# Mutating an antibody Fv against a polymerase beta nucleotidyltransferase domain

Target sequence: MKDIIEKIKTAICDLEKTNGNILVFALFLREGLFDKWDIIVAASWLDSKKMDDYKIISSEIQKVLNDSEFLQFSRIVILDQDDPVVSFLQNLKTIKNGSYQEFSGEVLSNQFGFTIKRAYLLRSQKIDKTSSN

Starting Fv sequence: VH: DVQLQESGPSLVKPSQTLSLTCSVTGDSVASGSWSWIRKFPGNRLEYMGYVNFGGRTYYNPSLKSRISITRDTSKNQYYLDLNSVTTEDTATYYCANDDLAYWGQGTLVTVSA VL: DIVLTQSPATLSVTPGNSVSLSCRASQSVMNSLHWYQQKSHESPRLLIKYASELQSGIPSRFSGSGSGTDFTLSINSVETEDFGMYFCQQSFVYPVTFGGGTKLEIK

Co-folded model of the target and the binder:
């Protein structure tokens, strides 16, 4: 998993260069039949109702992962920036460039109402009201 | 709520391609991973494969040379193509999500001359 | 491929009595064993995941136990709506495989 995380950090940086800041980027291993990872992402330039926005994320992830690595992921979850999950993750830990934080599933499962076995938080930041400069 | 529904022909001739559509509502095909399963006469279930949110596929090795799973995210649909069918491919075909928690109603496909 | 062998093939029960259904794997699947119900003309419904975890919305009269190669689905006080087919399914390795099923019928 560490190697995959390093590759995904590259994709996050490229996404930010092209589109703007990412508020939250996380990998959730939620309890399911196949133990696959969900990609959790929020940014002001993402809309959970726009299908093309999912393609922006999946396209950048596919550039950094080989086919077998990419098949370990089951879905992309785009959170709108006012989603309570976004503020919860932002308050757990601030992460801007260069690192990540692992969390136990217990901390996250209680918040989200479904079982999460493990999580990695790769981006977590709040954007100033003047971020347009 | 997620709902899946299969559609396609109920009768296919041997040597032809069986083609089915799964229509998904209540979730996005572009955001998730989606499976095909079939149930033979006699109640034997066989997992056929899946397509993930990026369009990558896994196929059961027993079907690898004959199966193709594709999707159209603009229509919120994904598809099964099974080539060179025989009477042994007669089954009820189901679409389902990747963790097999939500299933379509199923569609019976008979392969007969 | 991992073969799942279910027994008995058919089980007749009077409503109100309890039953147990067996699933045996050809090799260890740890706890990656799941149970489904399928009634006539319906799609499969997930009952139990990871051997013993009751799926949301499933009545508590259903329970699962076992690990490794031997698994049991138990139904306490069978109701008339419980008749139908029951399948076990493993997700330990691809391809995913299913058992041959147990038919539960009302005596």
């Amino acid at each position: 998993m560490k190697d995959i995380i390093e590759k995904i950090k590259t994709a996050i940086c490229d996404l930010e260069k092209t589109n703007g800041n990412i508020l939250v980027f996380a990998l959730f291993l939620r309890e399911g039949l196949f133990d696959k990872w969900d990609i959790i992402v929020a940014a002001s330039w993402l809309d959970s109702k726009k299908m093309d926005d999912y393609k922006i994320i999946s396209s950048e992830i596919q550039k950094v992962l080989n086919d077998s690595e990419f098949l370990q992921f089951s879905r992309i979850v785009i959170l709108d920036q006012d989603d309570p999950v976004v503020s919860f993750l932002q308050n757990l830990k601030t992460i801007k460039n260069g690192s990540y934080q692992e969390f136990s599933g217990e901390v996250l499962s209680n918040q989200f109402g479904f079982t999460i076995k493990r999580a990695y938080l790769l981006r977590s930041q709040k954007i100033d009201k003047t971020s347009s400069n | 709520d997620v709902q899946l529904q299969e559609s396609g022909p109920s009768l296919v001739k041997p040597s032809q391609t069986l083609s089915l559509t799964c229509s998904v509502t209540g979730d996005s095909v572009a955001s998730g991973s989606w499976s095909w399963i079939r149930k033979f006469p006699g109640n034997r279930l066989e997992y056929m494969g899946y397509v993930n949110f990026g369009g990558r596929t896994y196929y059961n090795p027993s079907l690898k040379s004959r199966i193709s799973i594709t999707r159209d995210t603009s229509k919120n649909q994904y598809y099964l193509d099974l080539n060179s069918v025989t009477t042994e491919d007669t089954a009820t075909y189901y679409c389902a999500n990747d963790d097999l928690a939500y299933w379509g109603q199923g569609t019976l496909v008979t392969v007969s001359a | 491929d991992i073969v799942l062998t279910q027994s008995p093939a058919t089980l007749s029960v009077t409503p109100g009595n309890s039953v147990s259904l067996s699933c045996r794997a050809s090799q260890s699947v740890m706890n990656s064993l799941h149970w489904y119900q399928q009634k006539s003309h319906e799609s499969p419904r997930l009952l139990i995941k990871y051997a013993s975890e009751l799926q949301s919305g499933i009545p508590s009269r259903f329970s699962g136990s076992g690990s490794g190669t031997d698994f049991t689905l138990s139904i306490n006080s069978v109701e008339t709506e419980d008749f139908g087919m029951y399948f076990c399914q493993q997700s330990f390795v691809y391809p995913v495989t299913f058992g041959g099923g147990t038919k539960l019928e009302i005596k």

The target was a polymerase beta nucleotidyltransferase domain-containing protein from the PVC group. The heavy-chain loops covered a target strand around Arg75 and Ile76, along with helices bearing Met51, Tyr54, Phe70 and Leu71. The light-chain loops met the target's Glu31–Lys36 segment, which presented the hydrophobic pair Leu33 and Phe34.

All structures and outcomes were computed rather than measured, with each mutation's effect inferred from a predicted complex. Residues are numbered sequentially along each chain.

## Heavy-chain D27S and D98K, light-chain S91L

The first candidate combined heavy-chain D27S and D98K with light-chain S91L and was predicted to diminish binding sharply. In the starting design, heavy-chain Asp27 formed a salt bridge with target Arg75, and heavy-chain Asp98 grazed target Phe34 and Ser74. Light-chain Ser91 lay against target Leu33 and Phe34, hydrogen-bonding to the Leu33 backbone. The candidate could not be placed reliably on the target, and no single mutation could be blamed. The starting design remained the baseline.

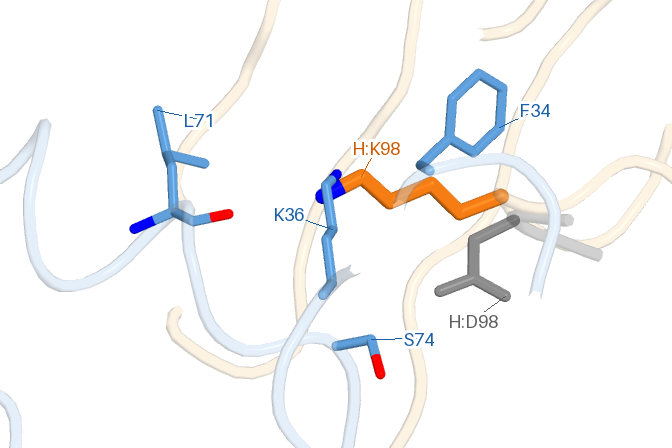
Heavy-chain D98K is overlaid on the earlier pose, with the old side chain gray, the new one orange, and target Phe34, Lys36, Leu71 and Ser74 blue. Throughout, dashed lines are the polar contacts of just the one model drawn; the discussion ignores those that don't recur across predictions.

## Heavy-chain S31T

Heavy-chain S31T was predicted to boost binding and entered the baseline. Like serine, threonine rested against target Tyr54 and made a backbone-to-backbone hydrogen bond with target Ile76, but it also reached target Met51. Its extra methyl group plausibly improved the nonpolar fit, although heavy-chain Asp99 lost its packing against target Leu33.

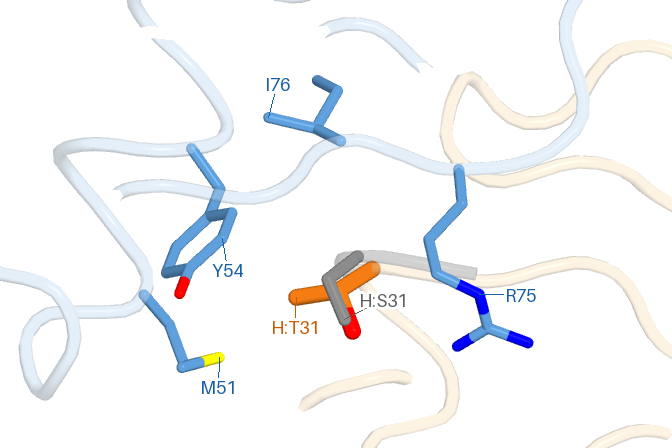
Heavy-chain S31T is shown with target Met51, Tyr54, Arg75 and Ile76.

## Heavy-chain F53L and R56V, light-chain S91G

Together, heavy-chain F53L and R56V and light-chain S91G greatly diminished predicted binding and were set aside. Heavy-chain Phe53, in CDR-H2, had nestled among target Ile39, Ser58, Phe70 and the Phe73–Ile76 stretch, a pocket that the smaller leucine might fill poorly. The other mutations removed side chains that had made polar bonds to the target. With no dependable model of the complex, these effects could not be separated.

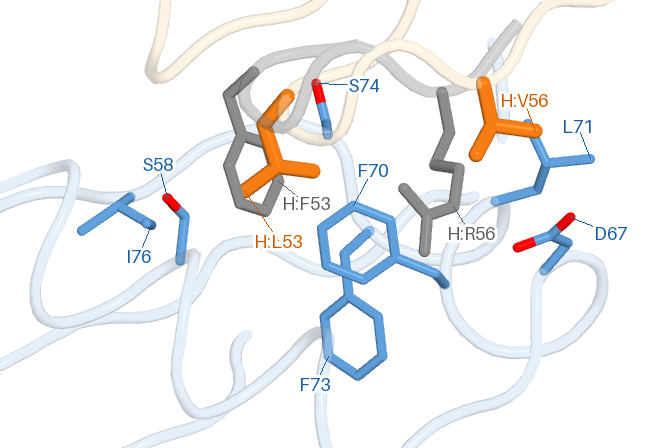
Heavy-chain F53L and R56V appear with target residues including Ser58, Asp67, Phe70 and Ile76.

## Heavy-chain R56V

On its own, heavy-chain R56V boosted predicted binding and was carried forward. Arginine had hydrogen-bonded to target Gln62, formed a salt bridge with Asp67, and leaned on Asp67, Phe70 and Leu71. Valine gave up both polar bonds but kept the packing. A compact hydrophobic group may have covered this helical surface at a lower cost in desolvation and lost flexibility.

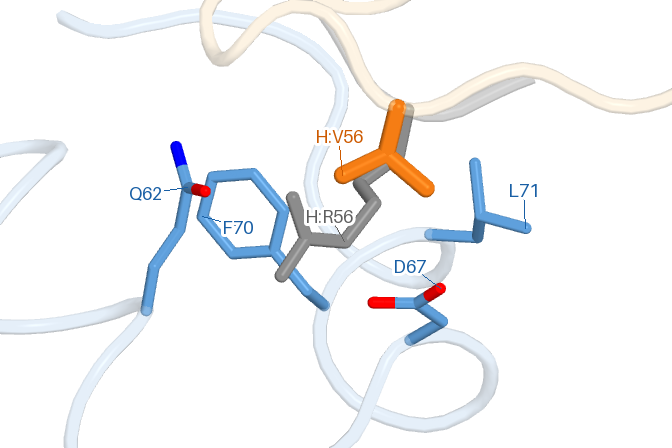
Heavy-chain R56V is shown beside target Gln62, Asp67, Phe70 and Leu71.

## Heavy-chain D98G

Heavy-chain D98G was predicted to diminish binding severely, so the baseline stood. The aspartate had only brushed target Phe34 and Ser74, and glycine still brushed Phe34. Elsewhere, heavy-chain Thr31 lost its packing against target Met51, and light-chain Tyr94 lost its hydrogen bond to target Lys36. The direct contacts hardly explained so large an effect, but glycine may have loosened CDR-H3.

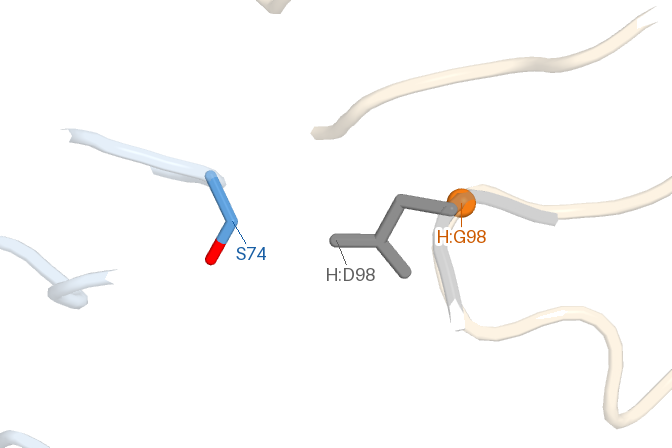
Heavy-chain D98G is drawn next to target Ser74.

## Heavy-chain V56R and L100G, light-chain V96L

Predicted binding diminished steeply when heavy-chain V56R and L100G were joined by light-chain V96L, and the candidate was dropped. The restored arginine regained its salt bridge with target Asp67. However, heavy-chain Gly100 lacked leucine's faint contact with target Leu33, and light-chain Leu96 lacked valine's packing against target Phe34. Heavy-chain Phe53 also lost target Ile39, and heavy-chain Gly54 its hydrogen bond to target Gln62, suggesting a broad disturbance that could not be assigned to one mutation.

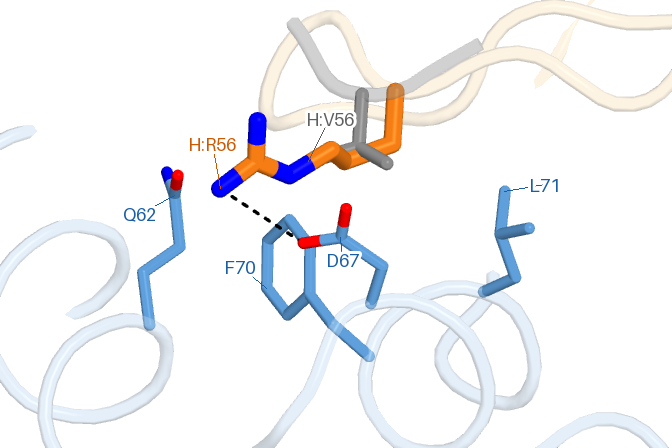
Heavy-chain V56R appears with target Gln62, Asp67, Phe70 and Leu71.

## Heavy-chain G32A

Heavy-chain G32A left predicted binding essentially unchanged and was not adopted. Glycine had skimmed target Ser74 and Arg75, whereas alanine settled against Arg75. That small added contact apparently counted for little.

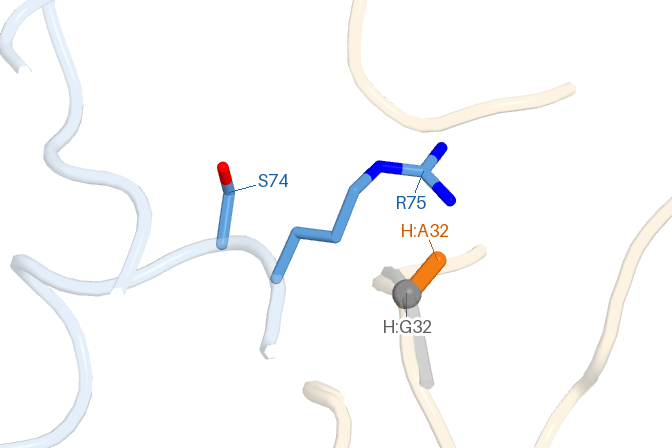
Heavy-chain G32A is shown near target Ser74 and Arg75.

## Heavy-chain A30V and G32A

Pairing heavy-chain A30V with G32A was predicted to boost binding, and both joined the baseline. Heavy-chain Ala30 had scarcely reached target Met51, but valine pressed against both Met51 and Lys55. Heavy-chain Thr73, in the framework, gained packing and a hydrogen bond with that lysine, while heavy-chain Asn52 lost its bond to the target Phe70 backbone. Because G32A alone had been neutral and made only marginal contact here, the larger valine probably drove the gain, though it may have needed its partner.

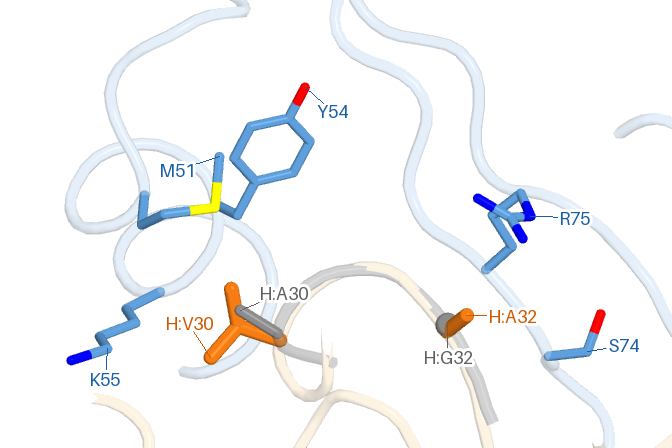
Heavy-chain A30V and G32A are drawn with target Met51, Tyr54, Lys55, Ser74 and Arg75.

## Light-chain S91G

Light-chain S91G made no appreciable difference to predicted binding, and the baseline kept serine. Glycine surrendered the packing and hydrogen bond with target Leu33, retaining only glancing contact with Leu33 and Phe34. Heavy-chain Asp99 gained packing against that same leucine, which may have compensated.

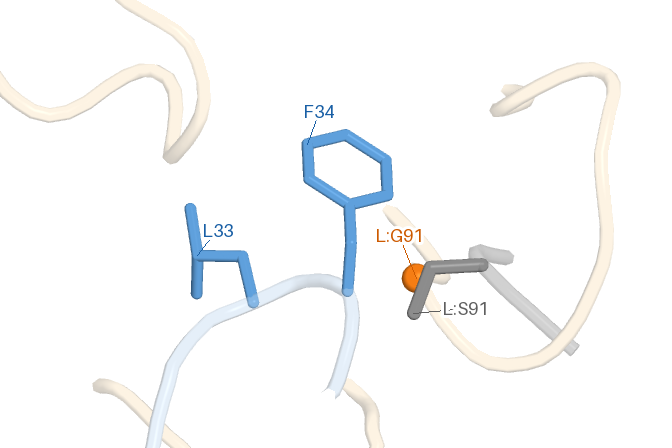
Light-chain S91G appears beside target Leu33 and Phe34.

## Heavy-chain F53L and D98G, light-chain S91G

A candidate carrying heavy-chain F53L and D98G with light-chain S91G was predicted to diminish binding greatly and was discarded. No trustworthy pose emerged. D98G had already been very damaging alone, whereas S91G had been neutral. Removing the heavy-chain Phe53 ring from its pocket may have added to the loss, but its share was unknown.

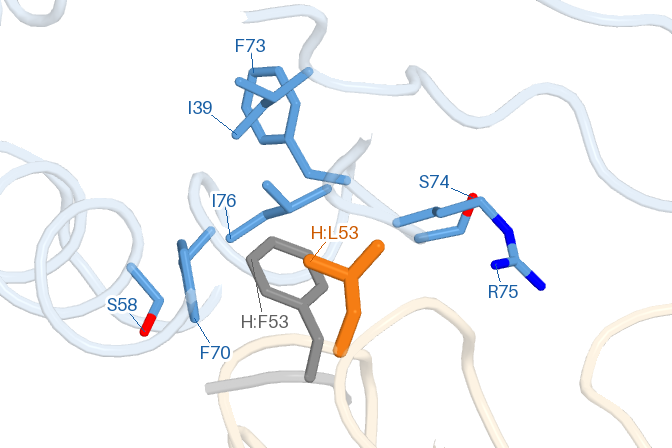
Heavy-chain F53L is overlaid on the earlier pose among target Ile39, Ser58, Phe70 and Phe73 through Ile76.

## Light-chain S32K, S91G and F92Y

Light-chain S32K, S91G and F92Y together boosted predicted binding, making this candidate the baseline. Light-chain Ser32 had made no lasting target contact, but lysine reached from CDR-L1 to form a salt bridge with target Asp35, despite the nearby positive charge of target Lys117. Light-chain Gly91 again gave up serine's hydrogen bond, and neither aromatic residue at light-chain position 92 engaged the target steadily. The salt bridge was the likeliest explanation, although S32K was never tested alone.

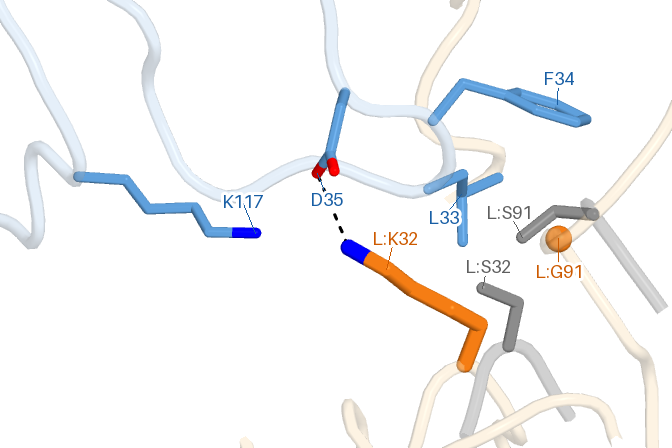
Light-chain S91G and S32K are shown with target Leu33, Phe34, Asp35 and Lys117.

## Heavy-chain A32P, light-chain Y50K

Heavy-chain A32P with light-chain Y50K sharply diminished predicted binding, and neither was kept. Light-chain Tyr50 had lain across target Glu31 and Gly32 and hydrogen-bonded to the backbone of Gly32 and Leu33. Lysine held only Glu31, albeit with a salt bridge. Near the proline, heavy-chain Asp27, Val30 and Thr31 lost their respective interactions with target Arg75, Lys55 and Ile76. Proline may have distorted CDR-H1, so either mutation could have contributed.

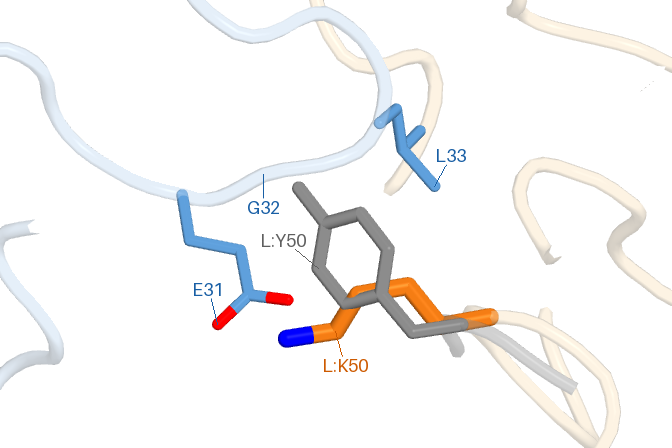
Light-chain Y50K is drawn with target Glu31, Gly32 and Leu33.

## Heavy-chain D98Y

Predicted binding held steady with heavy-chain D98Y, leaving the baseline in place. Where aspartate had grazed target Ser74, tyrosine packed against Ser74 and Lys36. Meanwhile, heavy-chain Tyr50 and light-chain Tyr94 lost their hydrogen bonds to that lysine, so gains and losses may have cancelled. Taken with D98G, this suggested that having a side chain here mattered more than having a negative charge.

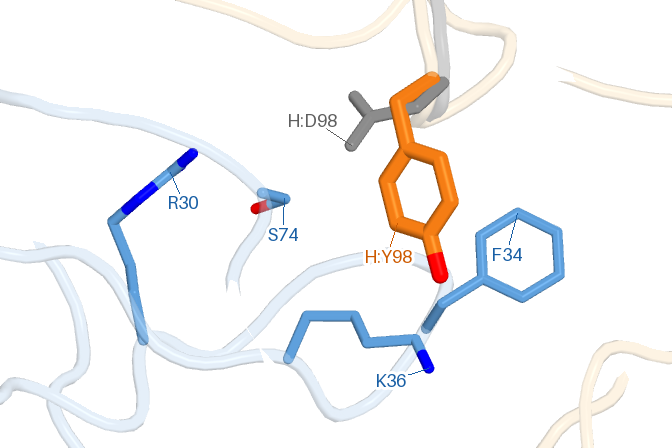
Heavy-chain D98Y appears among target Arg30, Phe34, Lys36 and Ser74.

## Heavy-chain S28V

Heavy-chain S28V was predicted to diminish binding and was rejected. Valine packed against target Met51, which serine had only brushed, and heavy-chain Asp98 gained a salt bridge with target Arg30. These added contacts did not explain the decline.

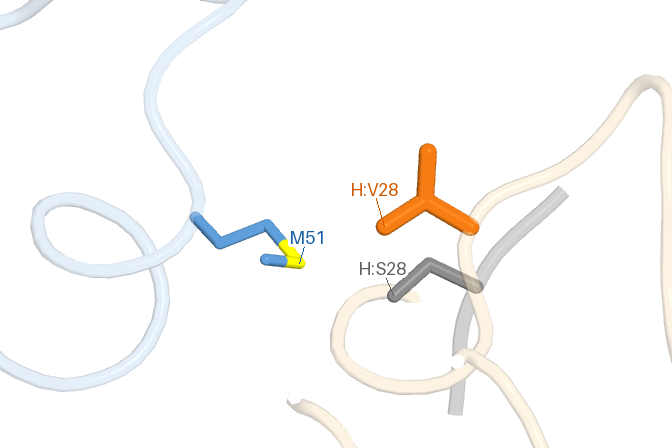
Heavy-chain S28V is shown next to target Met51.

## Heavy-chain D27E, light-chain Y92W

Combining heavy-chain D27E with light-chain Y92W diminished predicted binding, so the baseline was retained. Glutamate preserved the salt bridge with target Arg75, and tryptophan, like tyrosine, found no stable target contact. Heavy-chain Tyr50 and Asp98 even gained polar bonds to target Leu71 and Arg75, respectively. The contacts left the cause unresolved.

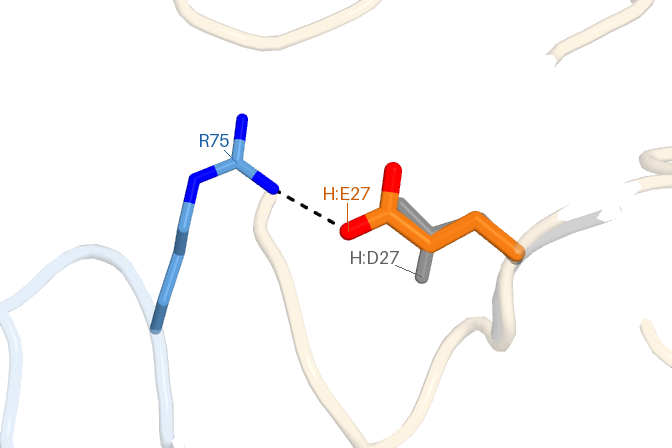
Heavy-chain D27E is drawn beside target Arg75.

## Light-chain E53R

Light-chain E53R was predicted to leave binding about the same and was not carried forward. It replaced a like-charge approach to target Glu31 with a salt bridge. Water may have screened both the repulsion and the attraction, making the exchange unimportant.

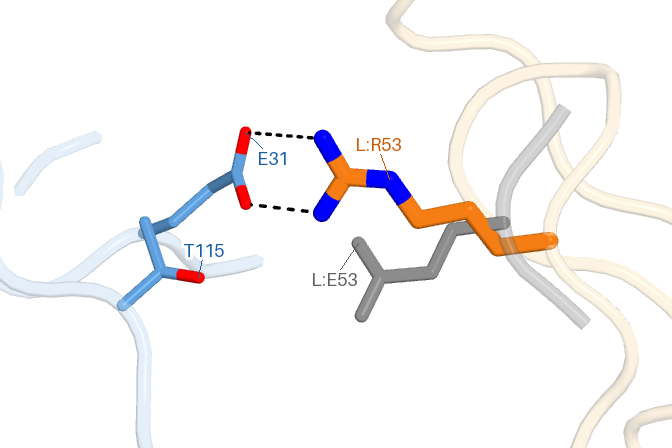
Light-chain E53R appears with target Glu31 and Thr115.

## The final design and the target's preferences

The best design carried heavy-chain A30V, S31T, G32A and R56V with light-chain S32K, S91G and F92Y. Together these were predicted to boost binding greatly over the starting Fv, and the interface was modelled with confidence.

Final Fv sequence: VH: DVQLQESGPSLVKPSQTLSLTCSVTGDSVVTASWSWIRKFPGNRLEYMGYVNFGGVTYYNPSLKSRISITRDTSKNQYYLDLNSVTTEDTATYYCANDDLAYWGQGTLVTVSA VL: DIVLTQSPATLSVTPGNSVSLSCRASQSVMNKLHWYQQKSHESPRLLIKYASELQSGIPSRFSGSGSGTDFTLSINSVETEDFGMYFCQQGYVYPVTFGGGTKLEIK

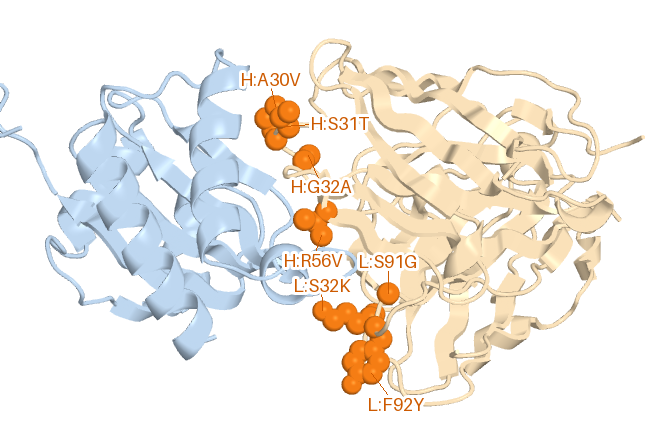
The final complex shows the target in pale blue and the Fv in pale orange, with side chains that differ from the start as orange spheres.

In the heavy chain, the predictions favored compact, branched side chains against the target's helices: Val30 at target Met51 and Lys55, Thr31 at target Tyr54, and Val56 at target Phe70 and Leu71. Every baseline also kept aromatic heavy-chain Phe53 in its pocket. Heavy-chain Thr31 and Ser33 paired through their backbones with target Ile76 and Ser74, and acidic heavy-chain Asp27 met target Arg75.

In the light chain, the favored arrangement placed Tyr50 along the target loop's backbone, His34 against target Leu33, and Tyr94 and Val96 against target Phe34. A positively charged Lys32 faced target Asp35.

The predictions disfavored glycine at heavy-chain position 98 and valine at heavy-chain position 28. Combinations containing heavy-chain F53L, A32P or L100G, or light-chain Y50K or V96L, also fared poorly, though none of these was tested alone. Overall, close packing with preserved backbone hydrogen bonds at the target strand was favored, while an extra salt bridge did not guarantee better predicted binding.